# Reshaping a nanobody against Tail protein X

The target is Tail protein X from Pseudomonadota: MTKRDPINYRVRNGERLDQIIYRHYDIKSDELSDILEFIYVSNPHLAAIKQPFKTPLTIFLPSLPELVKSQGVNLWD

The starting nanobody, numbered sequentially along its chain: QVQLQESGGGLVQAGDSLRLSCTTSGSGFIILATGWFRQAPGEEREFGASIESDGSTDYADSVKGRFTISRDNAKNTVYLQMNSLKAEDTAVYYCAAIVRLPRVRRLGLKYWGQGTQVTVSS

Predicted complex (target, then binder):
Amino acid sequence: MTKRDPINYRVRNGERLDQIIYRHYDIKSDELSDILEFIYVSNPHLAAIKQPFKTPLTIFLPSLPELVKSQGVNLWD
Amino acid sequence: QVQLQESGGGLVQAGDSLRLSCTTSGSGFIILATGWFRQAPGEEREFGASIESDGSTDYADSVKGRFTISRDNAKNTVYLQMNSLKAEDTAVYYCAAIVRLPRVRRLGLKYWGQGTQVTVSS
Repeated sequence: MTKRDPINYRVRNGERLDQIIYRHYDIKSDELSDILEFIYVSNPHLAAIKQPFKTPLTIFLPSLPELVKSQGVNLWD
Repeated sequence: QVQLQESGGGLVQAGDSLRLSCTTSGSGFIILATGWFRQAPGEEREFGASIESDGSTDYADSVKGRFTISRDNAKNTVYLQMNSLKAEDTAVYYCAAIVRLPRVRRLGLKYWGQGTQVTVSS
């Protein structure tokens, strides 16, 4: 799967954000911290919410653009 | 979110010039590079030209000397000046940008425009 539509995801009681991200985006473990930053920028309200989550809570999960390495010789590779 | 909008495509004759524009909208990102790619019918998308944040430019051999990439930072717009156009330049031209979030150093995000058709008749 190369692209997903954005969704507003209704959290299930007891979930953590990393579980939701891994399940939804199918990313690698070394990408998680950078994707978490993208999700927090997209959901500023989450900064004040403890995990594991309690309901009700809705999280916006944006479409993830193509991920590339931001440093190195071949940015367009 | 970052969005790219291309403009300036059209139908021209061989030898003519066109200038393509790519305007980037969105805030909260650092633009690392902007580039132009093209795709002819039945072919893979190929690199044309790019400009990095430091002003460095790069061109595919097939367009060197004919195409010039430039940037107007005040308008968040990158231009592709295409001179001496040939039938072989007929393609959909796509703008692409690589950006990053300010606090993220390793992961870049690549965004594409929707494309603008350039058709060169002889």

All structures and binding effects here are computed estimates, and none has been tested by experiment.

## CDR3 and the target surface beneath it

Round 1: What happens when the binder's Ile98, early in the CDR3 loop, changes to Gln?

Prediction: The modelled interaction gets much weaker. Ile98 rests against the target's Val68, Leu75 and Trp76, while the Gln variant finds no reliable placement on the target. A polar amide probably suits this greasy cluster poorly. The starting design stays.

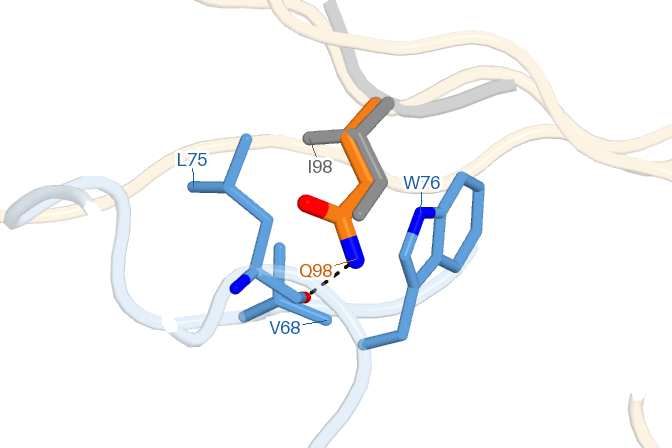
Binder Ile98 to Gln beside target Val68, Leu75 and Trp76, with the old side chain gray, the new one orange and target residues blue. In every panel, a dashed line is a polar contact in that particular model; some don't hold up in repeat predictions, and the text doesn't count them.

Round 2: What does changing Val104 to Ala, midway along CDR3, do?

Prediction: The calculation strongly favors it. Val104 touches the target's Asp34 and Glu37. Ala still touches Asp34, and the binder's backbone at positions 103 to 105 gains hydrogen bonds to these acids, while its Arg105 lets go of target Ser70 and Gln71. A smaller side chain may let the loop settle closer to the target's helix. Ala104 is carried forward in the best design so far.

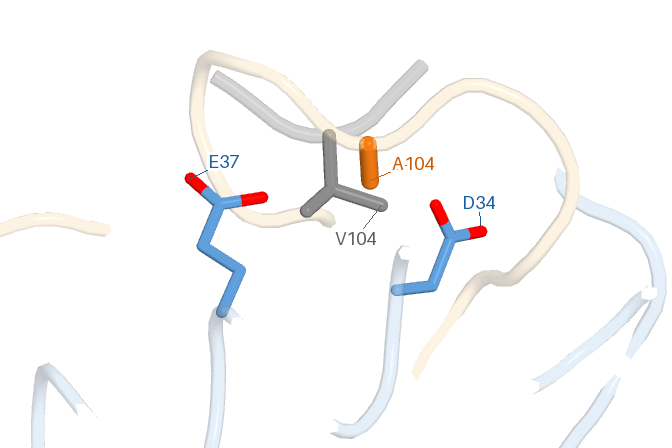
Binder Val104 to Ala beside target Asp34 and Glu37.

Round 3: How does CDR3 take Pro102 to Asn, Arg103 to Ala and Arg106 to Ser together?

Prediction: By the model, this design is far less likely to bind. Beforehand, binder Pro102 only grazes target Glu37, the Arg103 backbone bonds to that acid, and Arg106 engages target Asp30, Asp34 and Ser70. No dependable complex emerges afterward. Losing proline's stiffness or positive charge near an acidic helix could matter, but the causes cannot be separated.

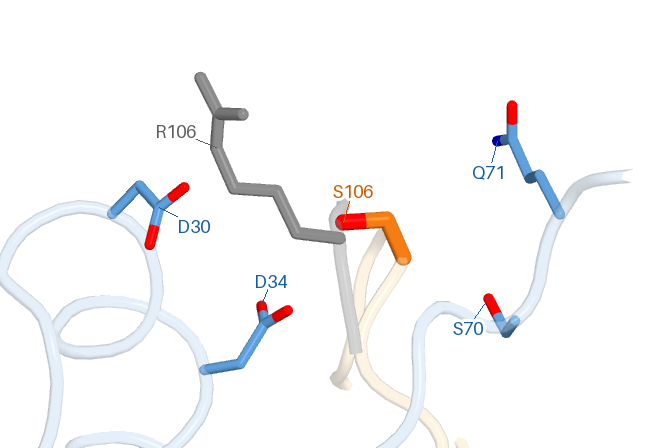
Binder Arg106 to Ser with target Asp30, Asp34, Ser70 and Gln71.

Round 4: What about Thr34 to Asn in the binder's CDR1, with Arg106 to Leu and Leu107 to Asp in CDR3?

Prediction: The set is heavily disfavored by the calculation, which cannot place the variant with confidence. In the best design so far, binder Thr34 just brushes target Trp76, Arg106 reaches target Asp30, and Leu107 lies against target Glu31, Asp34, Ile35 and Leu67. Removing a positive charge and adding a negative one beside those acids plausibly causes repulsion.

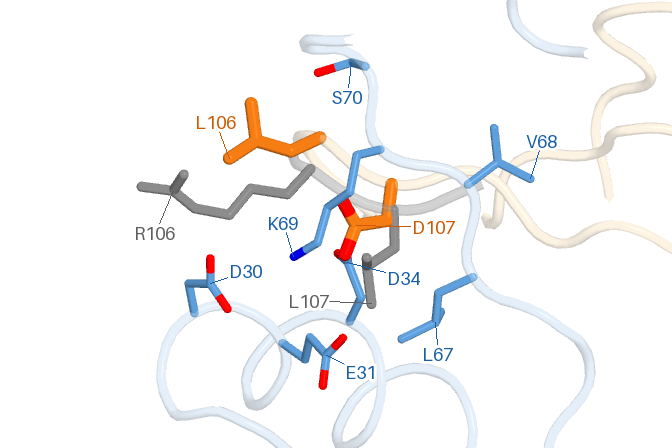
Binder Leu107 to Asp and Arg106 to Leu near target Asp30, Glu31, Asp34 and Leu67 through Ser70.

## Between the target's helix and strand

Round 5: Does changing Leu109 to Ile, late in CDR3, make a difference?

Prediction: The modelled interaction stays about the same, so Leu remains. Both isomers contact the target's Phe38 and Pro65, which seem to accept either shape. Elsewhere, binder Trp112 gains a hydrogen bond to target Glu66, while binder Leu107 and Tyr111 lose touch with target Leu67 and Pro65, respectively.

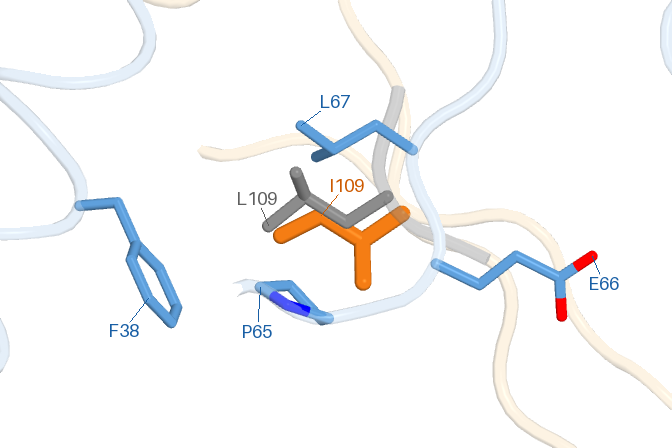
Binder Leu109 to Ile with target Phe38, Pro65, Glu66 and Leu67.

Round 6: What follows from Pro102 to Tyr, Leu107 to Met and Leu109 to Phe, all in CDR3?

Prediction: The modelled interaction becomes far weaker, and the set is dropped. Tyr102 makes no lasting contact. Met107 trades the target's Glu31 and Ile35 for Val68 and Lys69, and Phe109 adds target Leu67 to its existing partners. The binder's backbone bonds to target Glu37 disappear, suggesting a poorer fit along the helix, though this round cannot single out a change.

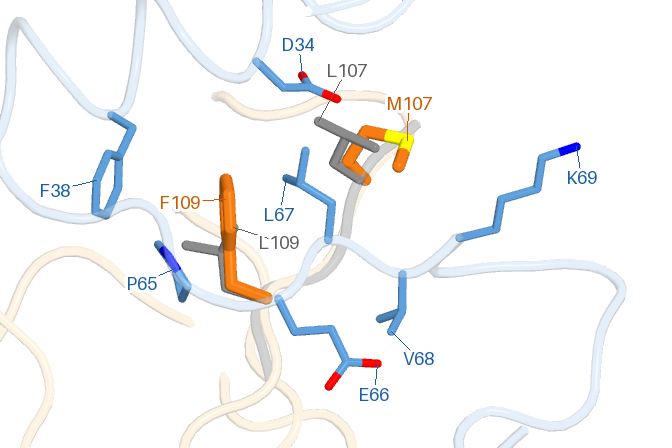
Binder Leu107 to Met and Leu109 to Phe among target Asp34, Phe38 and Pro65 through Lys69.

Round 7: How does the binder fare with Ser50 to Gly in CDR2, plus Leu107 to Glu and Gly108 to Asp in CDR3?

Prediction: It is much less likely to bind, by the model. Glu107 forms a salt bridge with target Lys69, and Asp108 hydrogen-bonds to target Ser70. However, position 107 leaves target Glu31 and Ile35, Gly50 scarcely reaches target Trp76, and backbone bonds to target Glu37 vanish. The new polar contacts may not repay those losses and the extra charge near an acidic helix.

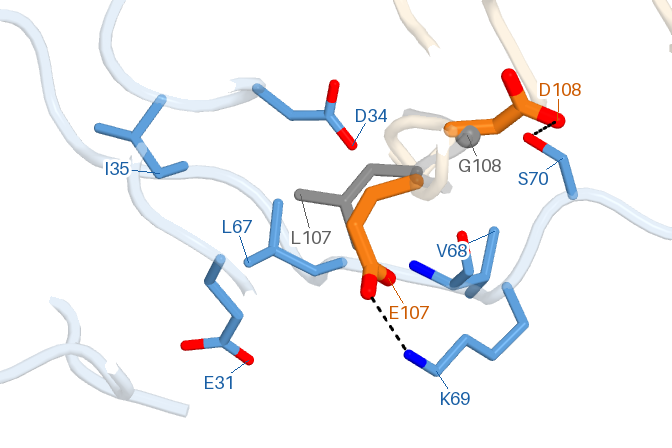
Binder Leu107 to Glu and Gly108 to Asp with target Glu31, Asp34, Ile35 and Leu67 through Ser70.

Round 8: What if Ala104 in CDR3 changes to Asn?

Prediction: The calculation strongly disfavors it, and Ala stays. Asn hydrogen-bonds to target Asp34 but gives up Ala's close fit there and its backbone bond to target Glu37. Binder Arg106 also leaves target Asp30. With both Val and Asn trailing Ala, small size looks like the useful property here.

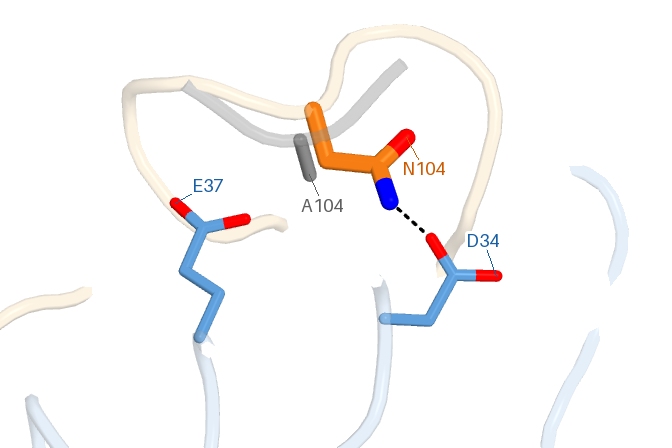
Binder Ala104 to Asn beside target Asp34 and Glu37.

## Around the target's Phe38 and Pro65

Round 9: What does Leu109 to Phe do on its own in CDR3?

Prediction: The modelled interaction gets stronger. Phe keeps Leu's contacts with target Phe38 and Pro65 and also reaches Leu67, so the ring probably fills this hydrophobic patch more fully. Phe109 joins Ala104 in the best design so far. The setback in round 6 therefore seems to come from the other changes, or from the combination.

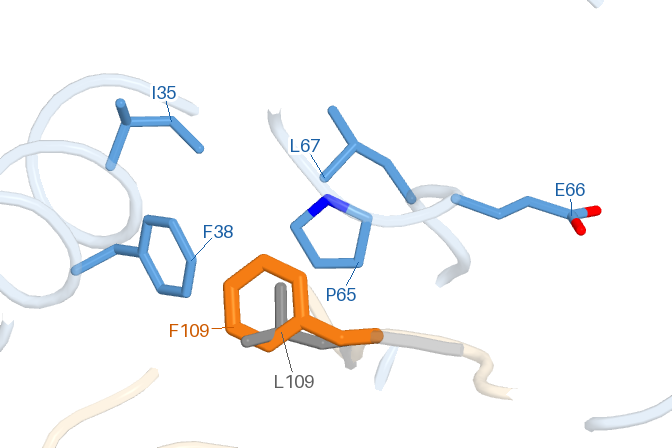
Binder Leu109 to Phe with target Ile35, Phe38, Pro65, Glu66 and Leu67.

Round 10: How does Tyr111 to Leu, at the end of CDR3, turn out?

Prediction: The model rates this design less likely to bind, so Tyr is kept. Both side chains touch target Pro65, and the contacts alone do not explain the difference. Aromatic rings often stack well on proline, which may give Tyr its advantage.

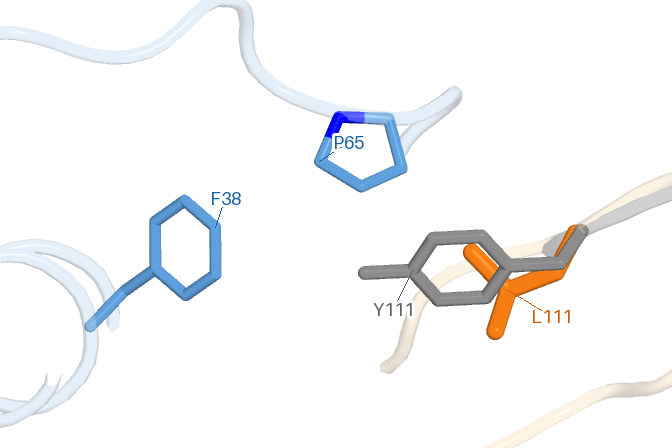
Binder Tyr111 to Leu near target Phe38 and Pro65.

Round 11: What is the effect of Leu101 to Asn in CDR3?

Prediction: The modelled interaction weakens sharply. Leu101 covers Glu37, Phe38 and Val41 on the target's helix. Asn holds only Glu37, adding a hydrogen bond to its backbone, while binder Arg103 and Ala104 lose their backbone bonds to that residue. The new bond apparently cannot replace the lost nonpolar contact.

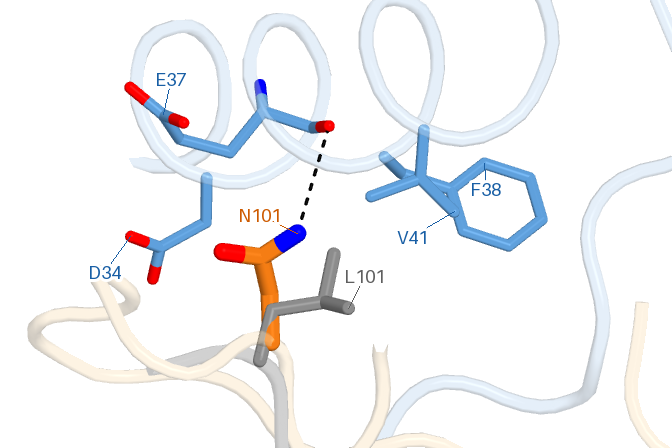
Binder Leu101 to Asn with target Asp34, Glu37, Phe38 and Val41.

Round 12: What happens when the binder's Phe109 changes to Trp?

Prediction: Trp is strongly disfavored by the calculation. Phe sits among target Phe38, Pro65 and Leu67, but the Trp variant yields no trustworthy bound structure. Its larger ring system may be too bulky for the space, so a hydrophobic side chain probably still needs the proper size. Phe stays.

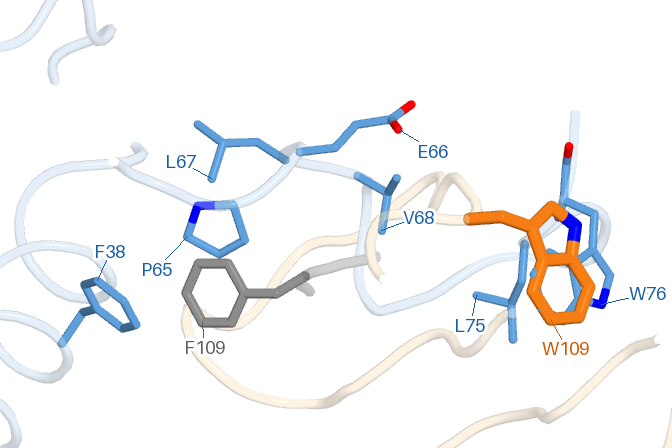
Binder Phe109 to Trp, laid onto the earlier design's pose, with target residues including Phe38, Pro65 and Leu67.

Round 13: What comes of Ile98 to Trp, Arg106 to Phe and Phe109 to His together in CDR3?

Prediction: Binding becomes far less likely, by the model, and the variant's position on the target is uncertain. The changes disturb Ile98's seat on target Val68, Leu75 and Trp76, Arg106's salt bridge to target Asp30, and Phe109's patch around target Phe38. Added bulk, lost charge and added polarity are all possible causes.

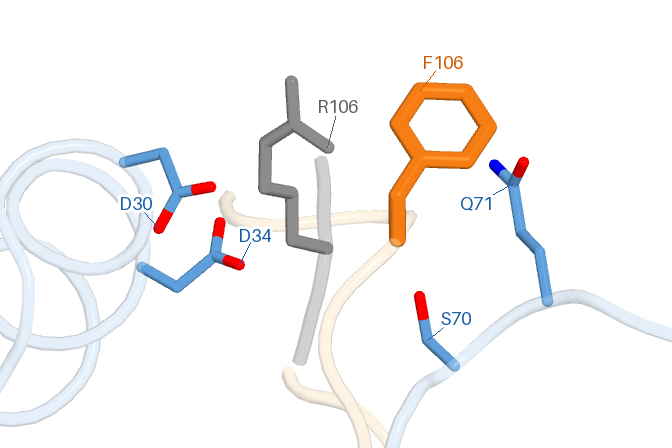
Binder Arg106 to Phe, laid onto the earlier design's pose, with target Asp30, Asp34, Ser70 and Gln71.

## CDR1 and its CDR3 neighbors

Round 14: How about Ala33 to Ser in CDR1, with Leu101 to Pro and Lys110 to Leu in CDR3?

Prediction: The calculation favors the combination, and all three enter the best design so far. Ser33 keeps Ala's contact with target Trp76 and adds a hydrogen bond. Pro101 retains target Glu37 and Phe38 but loses Val41, while binder Phe29 now meets both Phe38 and Val41. Leu110 gives up the salt bridge to target Glu66, yet keeps the backbone bond to it and the contacts with target Val68 and Trp76.

Binder Ser50 leaves target Trp76, and the backbone bonds from positions 103 and 104 to target Glu37 go too, so these appear dispensable here. No single change can take the credit.

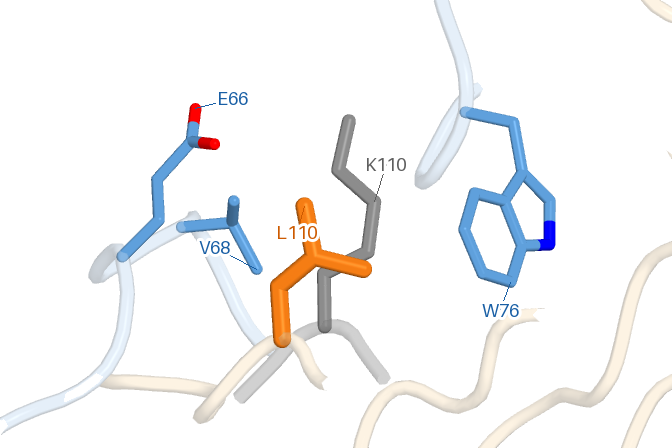
Binder Lys110 to Leu with target Glu66, Val68 and Trp76.

Round 15: What does Leu32 to Tyr in CDR1 bring?

Prediction: The modelled interaction gets weaker, and Leu remains. Leu32 touches target Ser70. Tyr keeps that contact, bonds to the Ser70 backbone and reaches target Leu75, while binder Gln1 picks up target Phe60. These added contacts leave the decline unexplained.

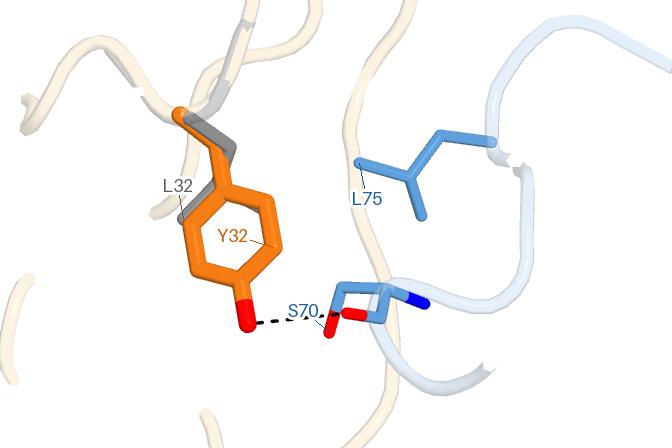
Binder Leu32 to Tyr beside target Ser70 and Leu75.

Round 16: What results from Phe29 to Gly in CDR1, with Leu107 to Asn and Tyr111 to Arg in CDR3?

Prediction: This design is much less likely to bind, by the model. Gly29 abandons target Phe38 and Val41, which binder Gln1 now touches. Asn107 adds a hydrogen bond to target Asp34 and swaps target Glu31 for Leu67, Arg111 stays on target Pro65, and binder Leu110 loses target Val68. Stripping away so much hydrophobic surface is a plausible cause, though each change's share is unknown.

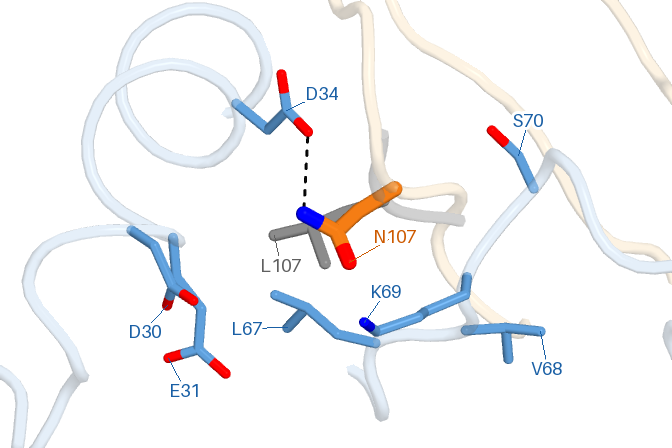
Binder Leu107 to Asn with target Asp30, Glu31, Asp34 and Leu67 through Ser70.

## CDR3 at the target's Glu37 and Phe38

Round 17: What if the binder's Phe109 changes to Ser?

Prediction: The calculation disfavors it by a wide margin. Where Phe spans target Phe38, Pro65 and Leu67, Ser holds no consistent contact, and binder Arg106 loses its bond to the backbone of target Asp30. Ser is probably too short and polar to fill the patch.

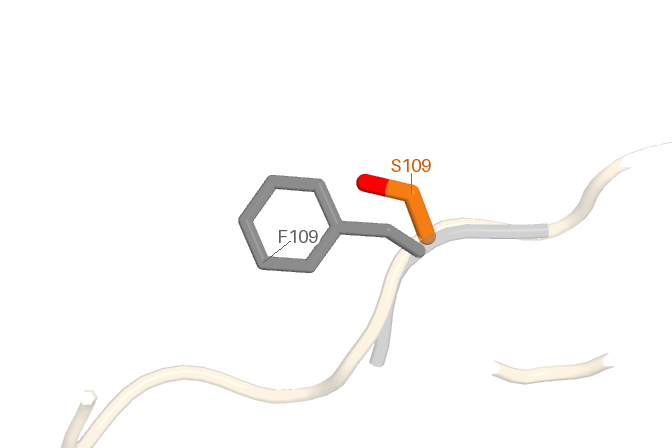
Binder Phe109 to Ser, with the old binder laid onto the new pose.

Round 18: How does Arg103 to Leu in CDR3 compare?

Prediction: The modelled interaction is essentially unchanged, so Arg stays. Leu still leans on target Glu37 but cannot form Arg's salt bridge. That bridge seems to contribute little, as is common when water competes for surface charges.

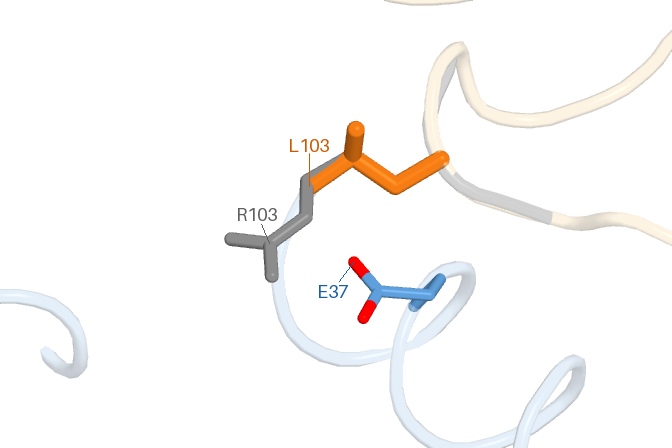
Binder Arg103 to Leu beside target Glu37.

Round 19: What does the binder's Phe109 to His do by itself?

Prediction: The modelled interaction gets far weaker, and Phe is retained. His touches the same target Phe38, Pro65 and Leu67. Binder Arg103 loses its salt bridge to target Glu37, but round 18 suggests that costs little. More likely, His places polar nitrogens against a surface that prefers hydrocarbon.

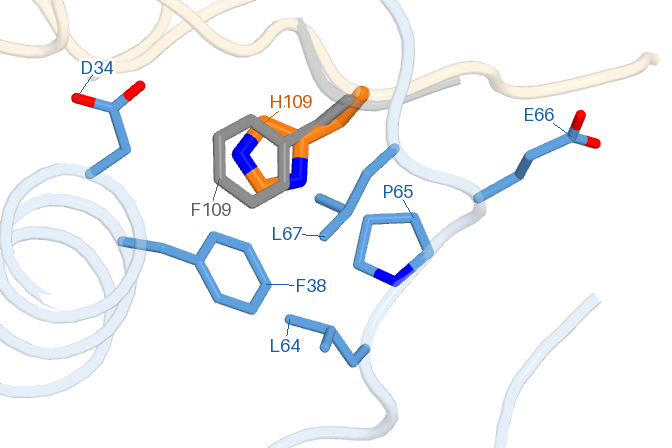
Binder Phe109 to His with target Asp34, Phe38 and Leu64 through Leu67.

## The whole interface

The best design overall comes from round 14. It carries Ala33 to Ser, Leu101 to Pro, Val104 to Ala, Leu109 to Phe and Lys110 to Leu. Its modelled interaction is much stronger than the starting design's, and its interface is predicted with confidence.

Its sequence is: QVQLQESGGGLVQAGDSLRLSCTTSGSGFIILSTGWFRQAPGEEREFGASIESDGSTDYADSVKGRFTISRDNAKNTVYLQMNSLKAEDTAVYYCAAIVRPPRARRLGFLYWGQGTQVTVSS

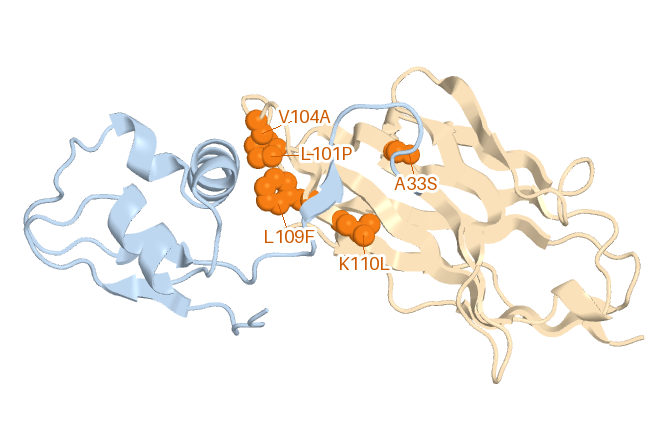
The final complex, with the target pale blue, the binder pale orange and side chains that differ from the start as orange spheres.

The predictions favor a binder whose CDR3 covers the target's hydrophobic patches while its backbone, at positions 106, 108 and 110, pairs with target Ser70, Val68 and Glu66. Binder position 109 has the clearest preference: Phe does best against target Phe38, Pro65 and Leu67, Leu and Ile come next, and Trp, His and Ser fare far worse. Position 104 favors a small Ala against the helix.

Around target Trp76, the favored binder keeps nonpolar Ile98, supported by its Phe37, Ala96, Ser33 and Leu110. Its Phe29 and Pro101 cover target Phe38, although Ser33, Pro101 and Leu110 are supported only as a set. Binder Tyr111 is preferred to Leu, and Leu32 to Tyr, while position 103 accepts Arg or Leu.

The calculations argue against polar replacements at binder positions 98, 101 and 109, and against extra bulk at 104. They also discourage replacing binder Arg106 or Leu107, or adding acids near the target's acidic helix, though that evidence comes only from combined changes. In these models, a new hydrogen bond or salt bridge seldom makes up for lost hydrophobic fit.